# Fitting a minibinder to an arginine-lined helix

How do you cover a greasy patch that is ringed by positive charge? Leucine and phenylalanine favor hydrocarbon neighbors, while the arginines around them need water or polar partners at their tips. A binder has to accommodate both within a few helical turns.

That is the problem posed by a site on a PIN domain-containing protein from Candidatus Methanosuratincola, approached here with an 80-residue minibinder. All structures and binding changes come from a model that scores predicted interfaces, and none is measured.

Target sequence: MALSSDSRRLVILDTNILIYSASKPFNLESEMRQIGFTQIVVPSFVLDELQCIGRGADKRGRFARLAIRIAQGFIRLDAHVEGSDVDEKILRLAKEKRCAVATADSALRRRLISDGIRVLLLKDRRIIDATE

Starting binder: QRRNRSNRSRIRYIIQILRRLLKSSGANSPVARIARKFIRKLEASDGNYTEAFYEFLEKYGDKLSDEELDLLFDIFLALL

Predicted complex (target, then binder):
Amino acid sequence: MALSSDSRRLVILDTNILIYSASKPFNLESEMRQIGFTQIVVPSFVLDELQCIGRGADKRGRFARLAIRIAQGFIRLDAHVEGSDVDEKILRLAKEKRCAVATADSALRRRLISDGIRVLLLKDRRIIDATE
Amino acid sequence: QRRNRSNRSRIRYIIQILRRLLKSSGANSPVARIARKFIRKLEASDGNYTEAFYEFLEKYGDKLSDEELDLLFDIFLALL
Repeated sequence: MALSSDSRRLVILDTNILIYSASKPFNLESEMRQIGFTQIVVPSFVLDELQCIGRGADKRGRFARLAIRIAQGFIRLDAHVEGSDVDEKILRLAKEKRCAVATADSALRRRLISDGIRVLLLKDRRIIDATE
Repeated sequence: QRRNRSNRSRIRYIIQILRRLLKSSGANSPVARIARKFIRKLEASDGNYTEAFYEFLEKYGDKLSDEELDLLFDIFLALL
């Protein structure tokens, strides 16, 4: 059965890495593929948060709207996961899928690493594996 | 790279629309001046409008008003 190897090629994107990737001359899909991720997933609750931020008239709102457009090129997952906030939902979804998470949030990174979840970071316009 | 020819046609079309809009508004407004600067960047880009957008944003982004930024982002979204 190849299901576990498929989940090792699967990455969940959080909200802040999508906004960050939209703020830079950065091809998130290309970078993920170069390090072996072929299934790039945006959960429905992340899209909901982006839409909320995207209502803003500020700079972050502008990049959030751009991030929504970029996210159209990724796999959308209608995810109904219990959690008090988006970070908790990402944690539970990553455990359920046994997959990696890409984030720019240090607090979420620390929680993910402590739970044994593989974490990818954006650093200097590159994706790096923070669990190594 | 092979798509730059198609992108150049899209850029020309968007620029044509923008120039018509700029004629109907104040030609020396700060928004019109930023639009003309970005149009020149797009014309020089040889179809690489993504690079042109982010280079322009890096150079001018922190100096632009909300109205100027909204225009810049609207142009980029129309090209995507």

On the target, one helix presents Phe63 and Leu66 among Lys59, Arg62, Arg65 and Arg69, with the Ala22 to Pro25 stretch nearby. The binder faces this site with helices 3 and 4. In each round, a script makes swaps in the baseline, the best binder so far.

## The helix 3 edge and its neighbors

Round 1 changes tyrosine 54 to histidine, aspartate 62 to serine and leucine 69 to serine. The variant ranks far lower, and the model cannot place it reliably. In the baseline, Tyr54 lies along the target's Ala22 to Pro25 and hydrogen-bonds to that alanine's backbone, Asp62 pairs with target Lys59, and Leu69 leans on target Arg62. The smaller replacements probably give up reach, charge and hydrophobic surface together.

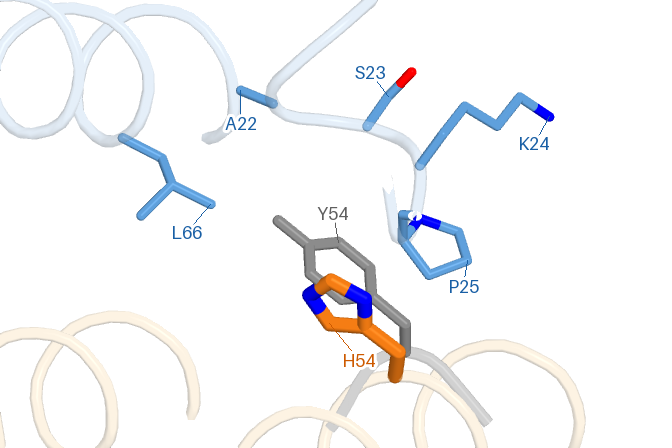
Tyrosine 54 to histidine, overlaid on the baseline pose, with the old side chain gray, the new one orange and target Ala22 to Pro25 and Leu66 blue. Each close-up shows one of several predicted models, with close polar atoms joined by dashes; the discussion ignores those that don't recur across predictions.

Round 2 tries tyrosine 54 to leucine, aspartate 62 to glutamine and aspartate 66 to lysine. This is predicted to impair binding severely. No dependable pose emerges, but the chemistry suggests why: leucine lacks tyrosine's hydroxyl, glutamine has no charge to offer target Lys59, and lysine puts a positive group where Asp66 forms a salt bridge with target Arg62.

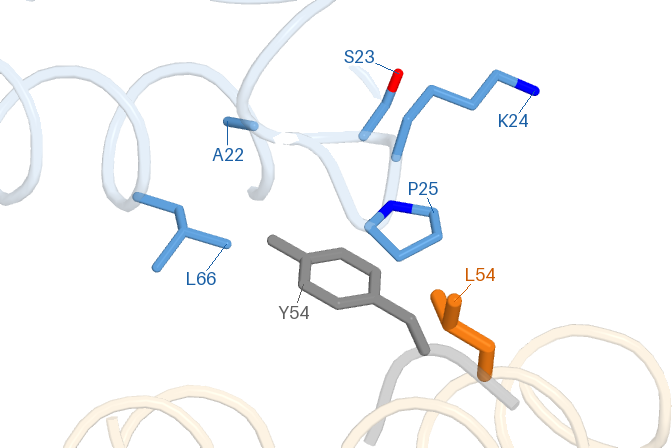
Tyrosine 54 to leucine, overlaid on the baseline pose beside target Ala22 to Pro25 and Leu66.

In round 3, the swaps are glutamate 58 to serine, phenylalanine 73 to asparagine and leucine 80 to glutamate. The result is far inferior by the score, its placement uncertain. Glu58 has no steady partner to lose. Phe73, however, covers the target's Arg62, Phe63 and Leu66, a surface that a small amide should suit poorly, and Leu80 rests against target Arg69.

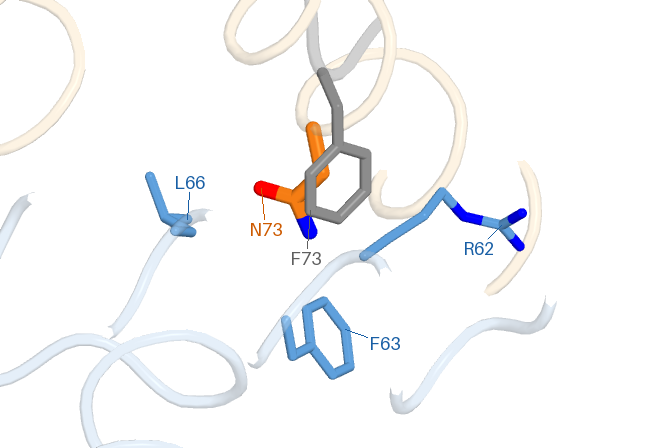
Phenylalanine 73 to asparagine, with target Arg62, Phe63 and Leu66.

Round 4 combines phenylalanine 53 to tryptophan, leucine 69 to alanine and leucine 77 to lysine. The set is expected to hurt badly, and yields no trustworthy complex. Phe53 and Leu77 both touch target Leu66, and Leu77 also meets target Arg69. Tryptophan may crowd the patch and lysine may repel the arginine, while the effect of trimming Leu69 cannot be separated out.

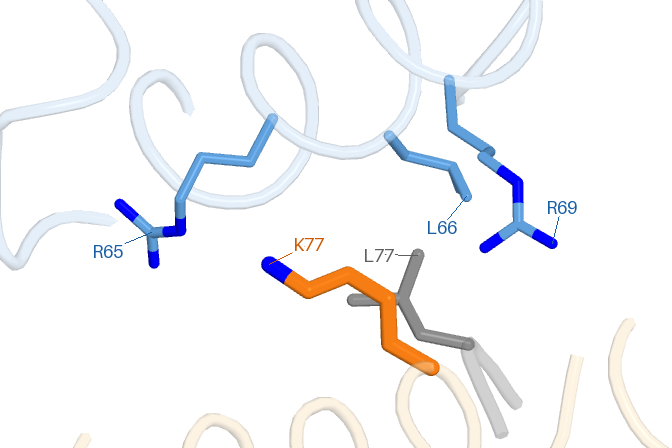
Leucine 77 to lysine, overlaid on the baseline pose near target Arg65, Leu66 and Arg69.

Round 5 takes tyrosine 54 to phenylalanine, aspartate 62 to glutamate and phenylalanine 76 to arginine. Its rank is much lower, with the binding mode unresolved. The first two swaps are mild, though one removes a hydroxyl and the other lengthens the partner of target Lys59. The third brings positive charge to where Phe76 touches target Leu66, which looks the harshest mismatch.

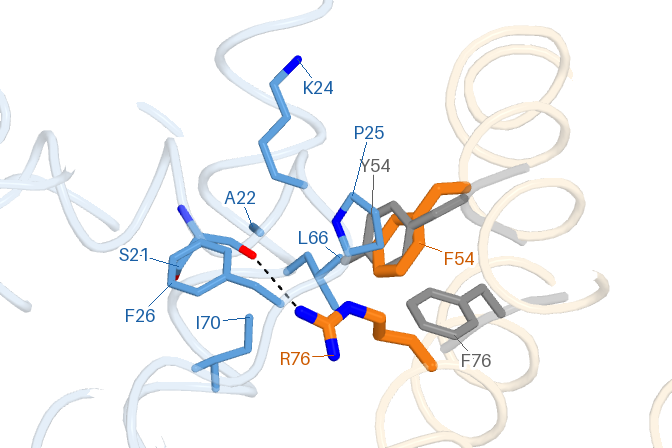
Tyrosine 54 to phenylalanine and phenylalanine 76 to arginine, with target residues including Ala22, Lys24, Pro25 and Leu66.

## The patch around target Phe63 and Leu66

Round 6 brings leucine 69 to tyrosine, phenylalanine 73 to leucine and phenylalanine 76 to tyrosine. Predicted binding is much worse, and the model settles on no clear arrangement. The original residues cover the target from Arg62 to Leu66. Their replacements remain largely hydrophobic, so shape or the added hydroxyls may be the trouble.

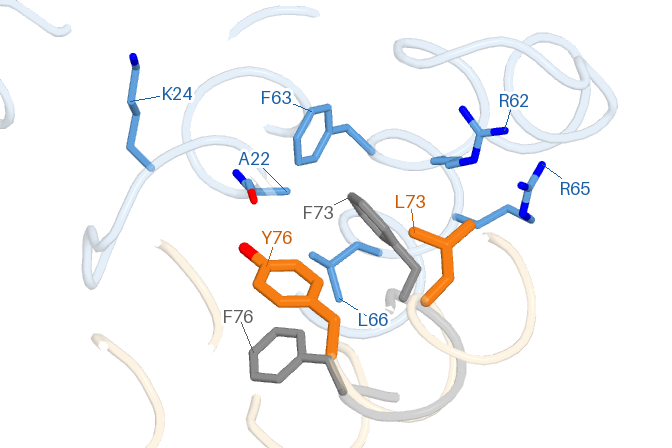
Phenylalanine 73 to leucine and phenylalanine 76 to tyrosine, overlaid on the baseline pose near target Arg62, Phe63 and Leu66.

Round 7 pairs leucine 57 to glutamate with phenylalanine 73 to tyrosine. The pair ranks far below the baseline and cannot be positioned with confidence. Both original side chains touch target Phe63. Burying a carboxylate or hydroxyl against that ring would plausibly cost hydrogen bonds to water without replacing them.

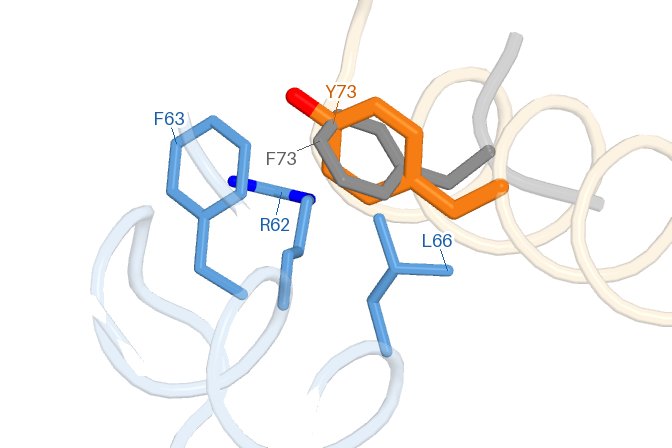
Phenylalanine 73 to tyrosine, overlaid on the baseline pose against target Arg62, Phe63 and Leu66.

For round 8, phenylalanine 53 goes to isoleucine and aspartate 62 to glutamate. By the score, this is greatly inferior, and its pose is unreliable. Isoleucine keeps a nonpolar group for target Leu66, and glutamate keeps a charge for target Lys59, so the contacts offer no clear explanation.

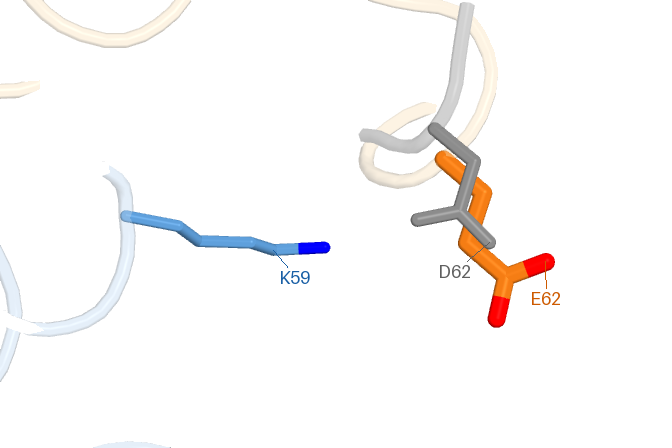
Aspartate 62 to glutamate, overlaid on the baseline pose next to target Lys59.

Round 9 makes leucine 69 to glycine, phenylalanine 73 to tyrosine and phenylalanine 76 to methionine. These are expected to hurt considerably, with no convincing fit found. Glycine removes the side chain resting on target Arg62 and may loosen helix 4. Tyrosine again brings a hydroxyl toward the patch, and methionine replaces a ring on target Leu66.

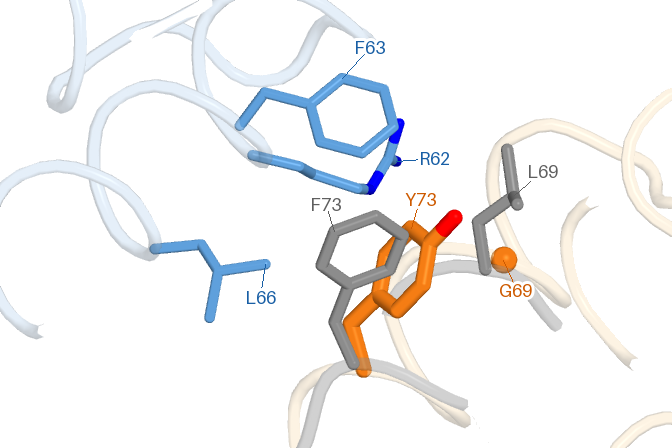
Phenylalanine 73 to tyrosine and leucine 69 to glycine, overlaid on the baseline pose with target Arg62, Phe63 and Leu66.

## Along the target's arginines

Round 10 swaps phenylalanine 53 to leucine and aspartate 66 to arginine. The model predicts sharply impaired binding and leaves the docking in doubt. Leucine offers target Leu66 less surface, and arginine faces the like charge of target Arg62. As with lysine in round 2, repulsion is a reasonable suspect, though neither reversal is tested alone. The starting design remains the baseline.

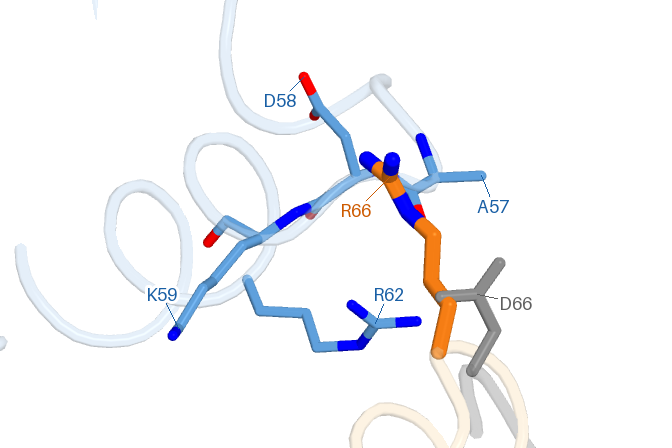
Aspartate 66 to arginine, overlaid on the baseline pose near target Ala57, Asp58, Lys59 and Arg62.

Round 11 changes glutamate 68 to glutamine, aspartate 70 to asparagine and leucine 77 to isoleucine. The variant ranks higher and becomes the baseline. Asp70 had a salt bridge with target Arg62. Asn70 instead lies against that arginine and hydrogen-bonds to it, to target Arg65 and to the backbone of target Ala57. An amide can donate as well as accept hydrogen bonds, which may suit this mix of partners.

Ile77 keeps the target's Leu66 and Arg69 and adds Arg65. Position 68 has no steady target contact either way, and binder Leu57 slips off target Phe63. Either the new polar network or the wider packing could account for the gain.

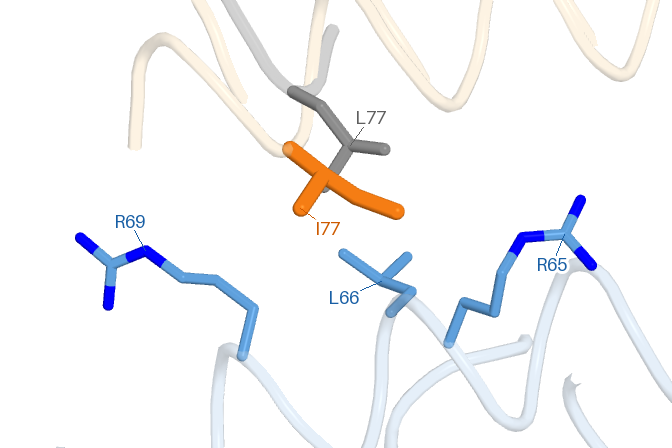
Leucine 77 to isoleucine, with target Arg65, Leu66 and Arg69.

Round 12 tries leucine 57 to methionine, leucine 69 to alanine and phenylalanine 73 to methionine. Together they are predicted to improve binding, and all carry forward. Met73 covers the same target residues as the ring did, Arg62, Phe63 and Leu66, perhaps molding to them more easily. Ala69 still reaches target Arg62, so this swap from round 4 is tolerated in different company. Met57 makes no lasting contact, where leucine only grazed target Phe63.

Nearby, binder Tyr54 trades packing on target Ala22 for Leu66, and binder Asp62 regains its salt bridge with target Lys59. The benefit may come from this resettling as a whole.

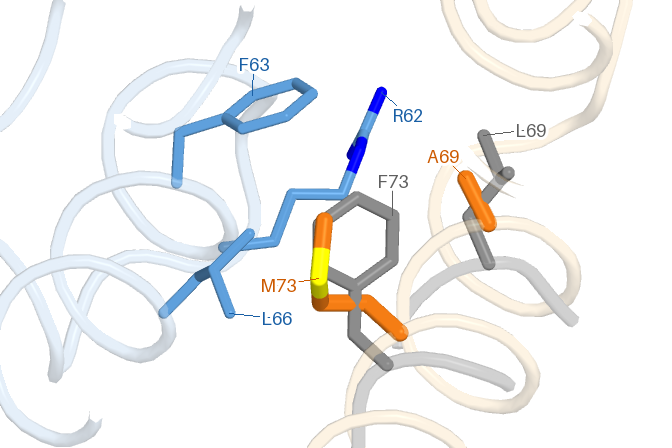
Phenylalanine 73 to methionine and leucine 69 to alanine, with target Arg62, Phe63 and Leu66.

In round 13, aspartate 62 goes to alanine, aspartate 74 to tyrosine and phenylalanine 76 to tyrosine. The outcome is far inferior by the score, without a credible pose. The baseline's Asp62 pairs with target Lys59, and its Asp74 now pairs with target Arg65. Neither replacement can form a salt bridge, and Tyr76 adds a hydroxyl near target Leu66.

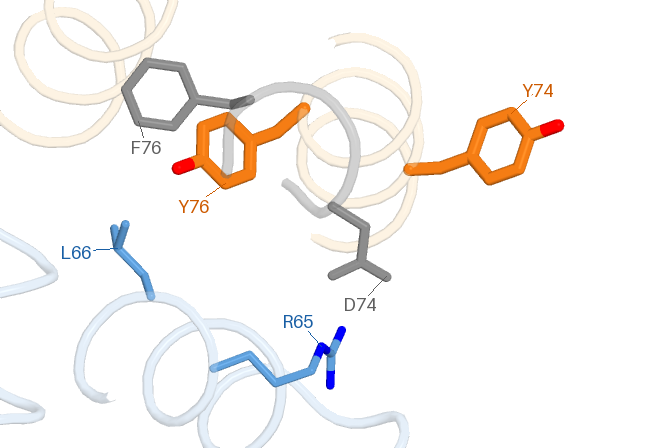
Phenylalanine 76 to tyrosine and aspartate 74 to tyrosine, overlaid on the baseline pose by target Arg65 and Leu66.

## The periphery and the length of helix 4

Round 14 pairs glutamate 58 to aspartate with leucine 71 to glutamate. This is expected to help, and the baseline takes both. The contacts do not explain it: Glu58 only brushed target Lys24, and neither new residue steadily touches the target. Extra negative charge might complement this positive site from a distance.

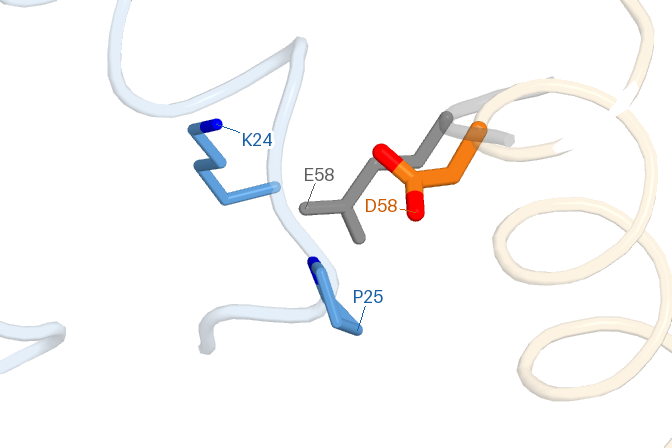
Glutamate 58 to aspartate, near target Lys24 and Pro25.

Round 15 makes alanine 35 to isoleucine, phenylalanine 38 to valine and asparagine 70 to serine. The design ranks much lower, and its position is uncertain. Serine is probably too short to reproduce Asn70's links to the target's Ala57, Arg62 and Arg65. The other swaps lie in helix 2, without steady target contacts, and could disturb the binder's own fold.

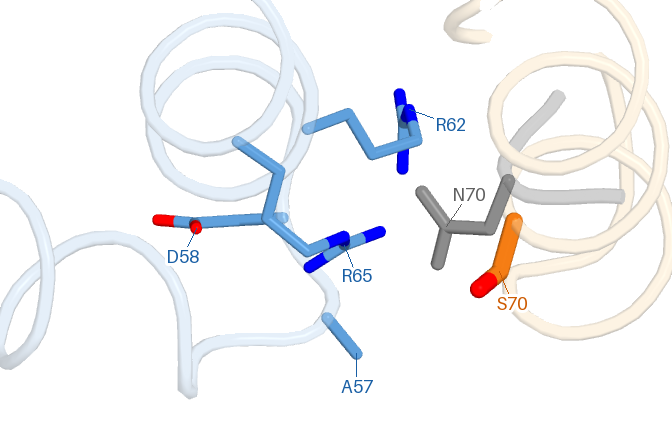
Asparagine 70 to serine, with target Ala57, Asp58, Arg62 and Arg65.

Round 16 combines aspartate 66 to tyrosine, asparagine 70 to aspartate and leucine 80 to arginine. Binding is predicted to be heavily impaired, and the binder shifts. Tyr66 gives up aspartate's contacts with the target's Arg62 and Ala57 for Arg65 and a backbone hydrogen bond to Gly54. Asp70 leaves the asparagine's network to form salt bridges with target Arg65 and Arg69. Arg80 loses leucine's hold on Arg69 and only skims the target.

Binder Glu51 and Phe53 pick up contacts, but Tyr54 loses its hydrogen bond and its touch on target Leu66, and binder Asp62 releases target Lys59. New salt bridges apparently do not make up for the original fit.

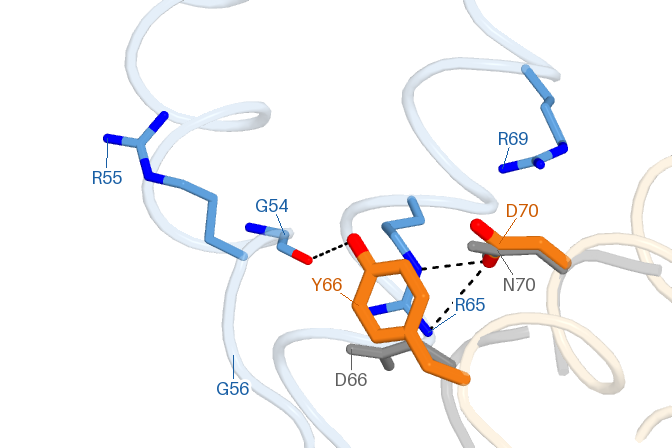
Asparagine 70 to aspartate and aspartate 66 to tyrosine, with the old binder overlaid on the new pose near target Gly54 to Gly56, Arg65 and Arg69.

Round 17 takes methionine 73 to valine, aspartate 74 to glutamine and isoleucine 77 to aspartate. The score puts it far below the baseline, and no firm pose results. Valine has less reach across the patch, and glutamine gives up the charge paired with target Arg65. Asp77 might attract the arginines, but it replaces hydrocarbon covering target Leu66.

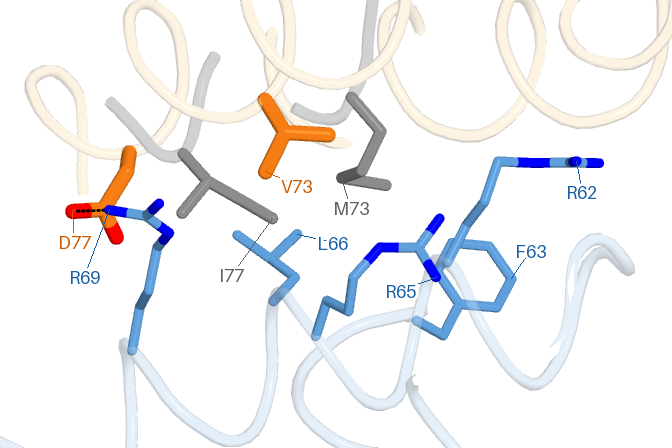
Isoleucine 77 to aspartate and methionine 73 to valine, with target Arg62, Phe63, Arg65, Leu66 and Arg69.

Round 18 changes phenylalanine 76 to isoleucine, isoleucine 77 to tryptophan and leucine 80 to glutamine. These are expected to hurt greatly, and the model cannot seat the binder securely. Ile76 removes a ring from target Leu66, tryptophan may be too bulky for Ile77's place beside target Arg65 and Arg69, and Gln80 offers that last arginine less nonpolar surface.

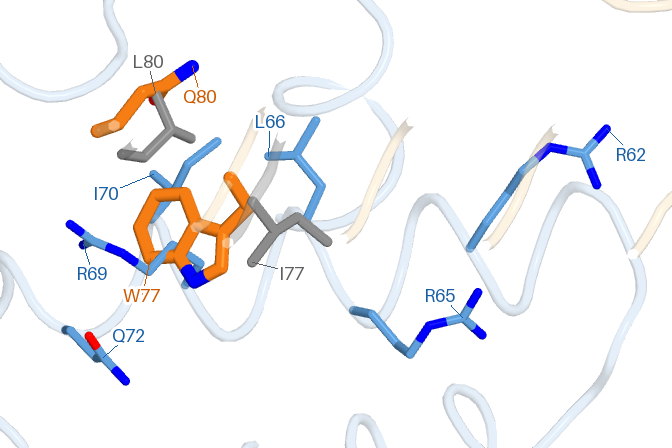
Isoleucine 77 to tryptophan and leucine 80 to glutamine, overlaid on the baseline pose near target Arg65, Leu66, Arg69 and Ile70.

## What this target wants

The best design is the round 14 baseline, which carries the swaps from rounds 11, 12 and 14. It ranks far higher than the start and has a confidently predicted interface.

Final binder: QRRNRSNRSRIRYIIQILRRLLKSSGANSPVARIARKFIRKLEASDGNYTEAFYEFMDKYGDKLSDEQANELMDIFIALL

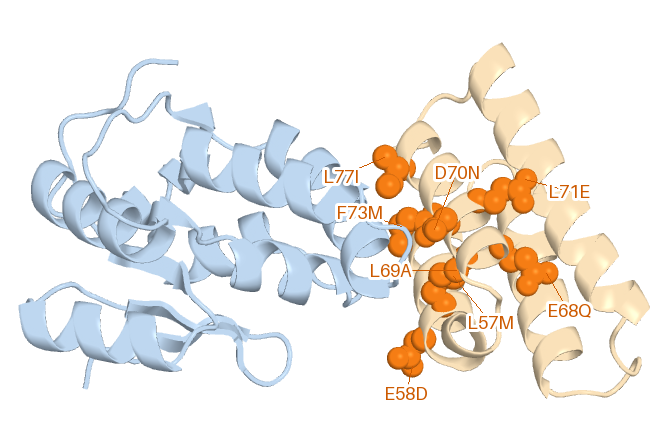
The final complex, with the target pale blue, the binder pale orange and side chains that differ from the start as orange spheres.

Because swaps always come in groups, individual preferences are inferences. The predictions favor a nonpolar strip on binder helix 4: flexible Met73 over the target's Arg62, Phe63 and Leu66, aromatic Phe76 on Leu66, and branched Ile77 reaching Arg65, Leu66 and Arg69. Leu80 continues the strip against target Arg69, and a small alanine suffices at binder position 69.

Around it, they favor binder aspartates at 62, 66 and 74, facing target Lys59, Arg62 and Arg65 respectively. At binder position 70 they favor a neutral asparagine that links the arginines to the target's backbone. On helix 3, they favor keeping Tyr54, which spans target Ala22 to Pro25, reaches Leu66 and supplies a hydrogen bond.

The modelled results argue against positive charge facing the arginines, polar groups or much extra bulk on the nonpolar strip, and replacing the binder's Tyr54 or its paired aspartates.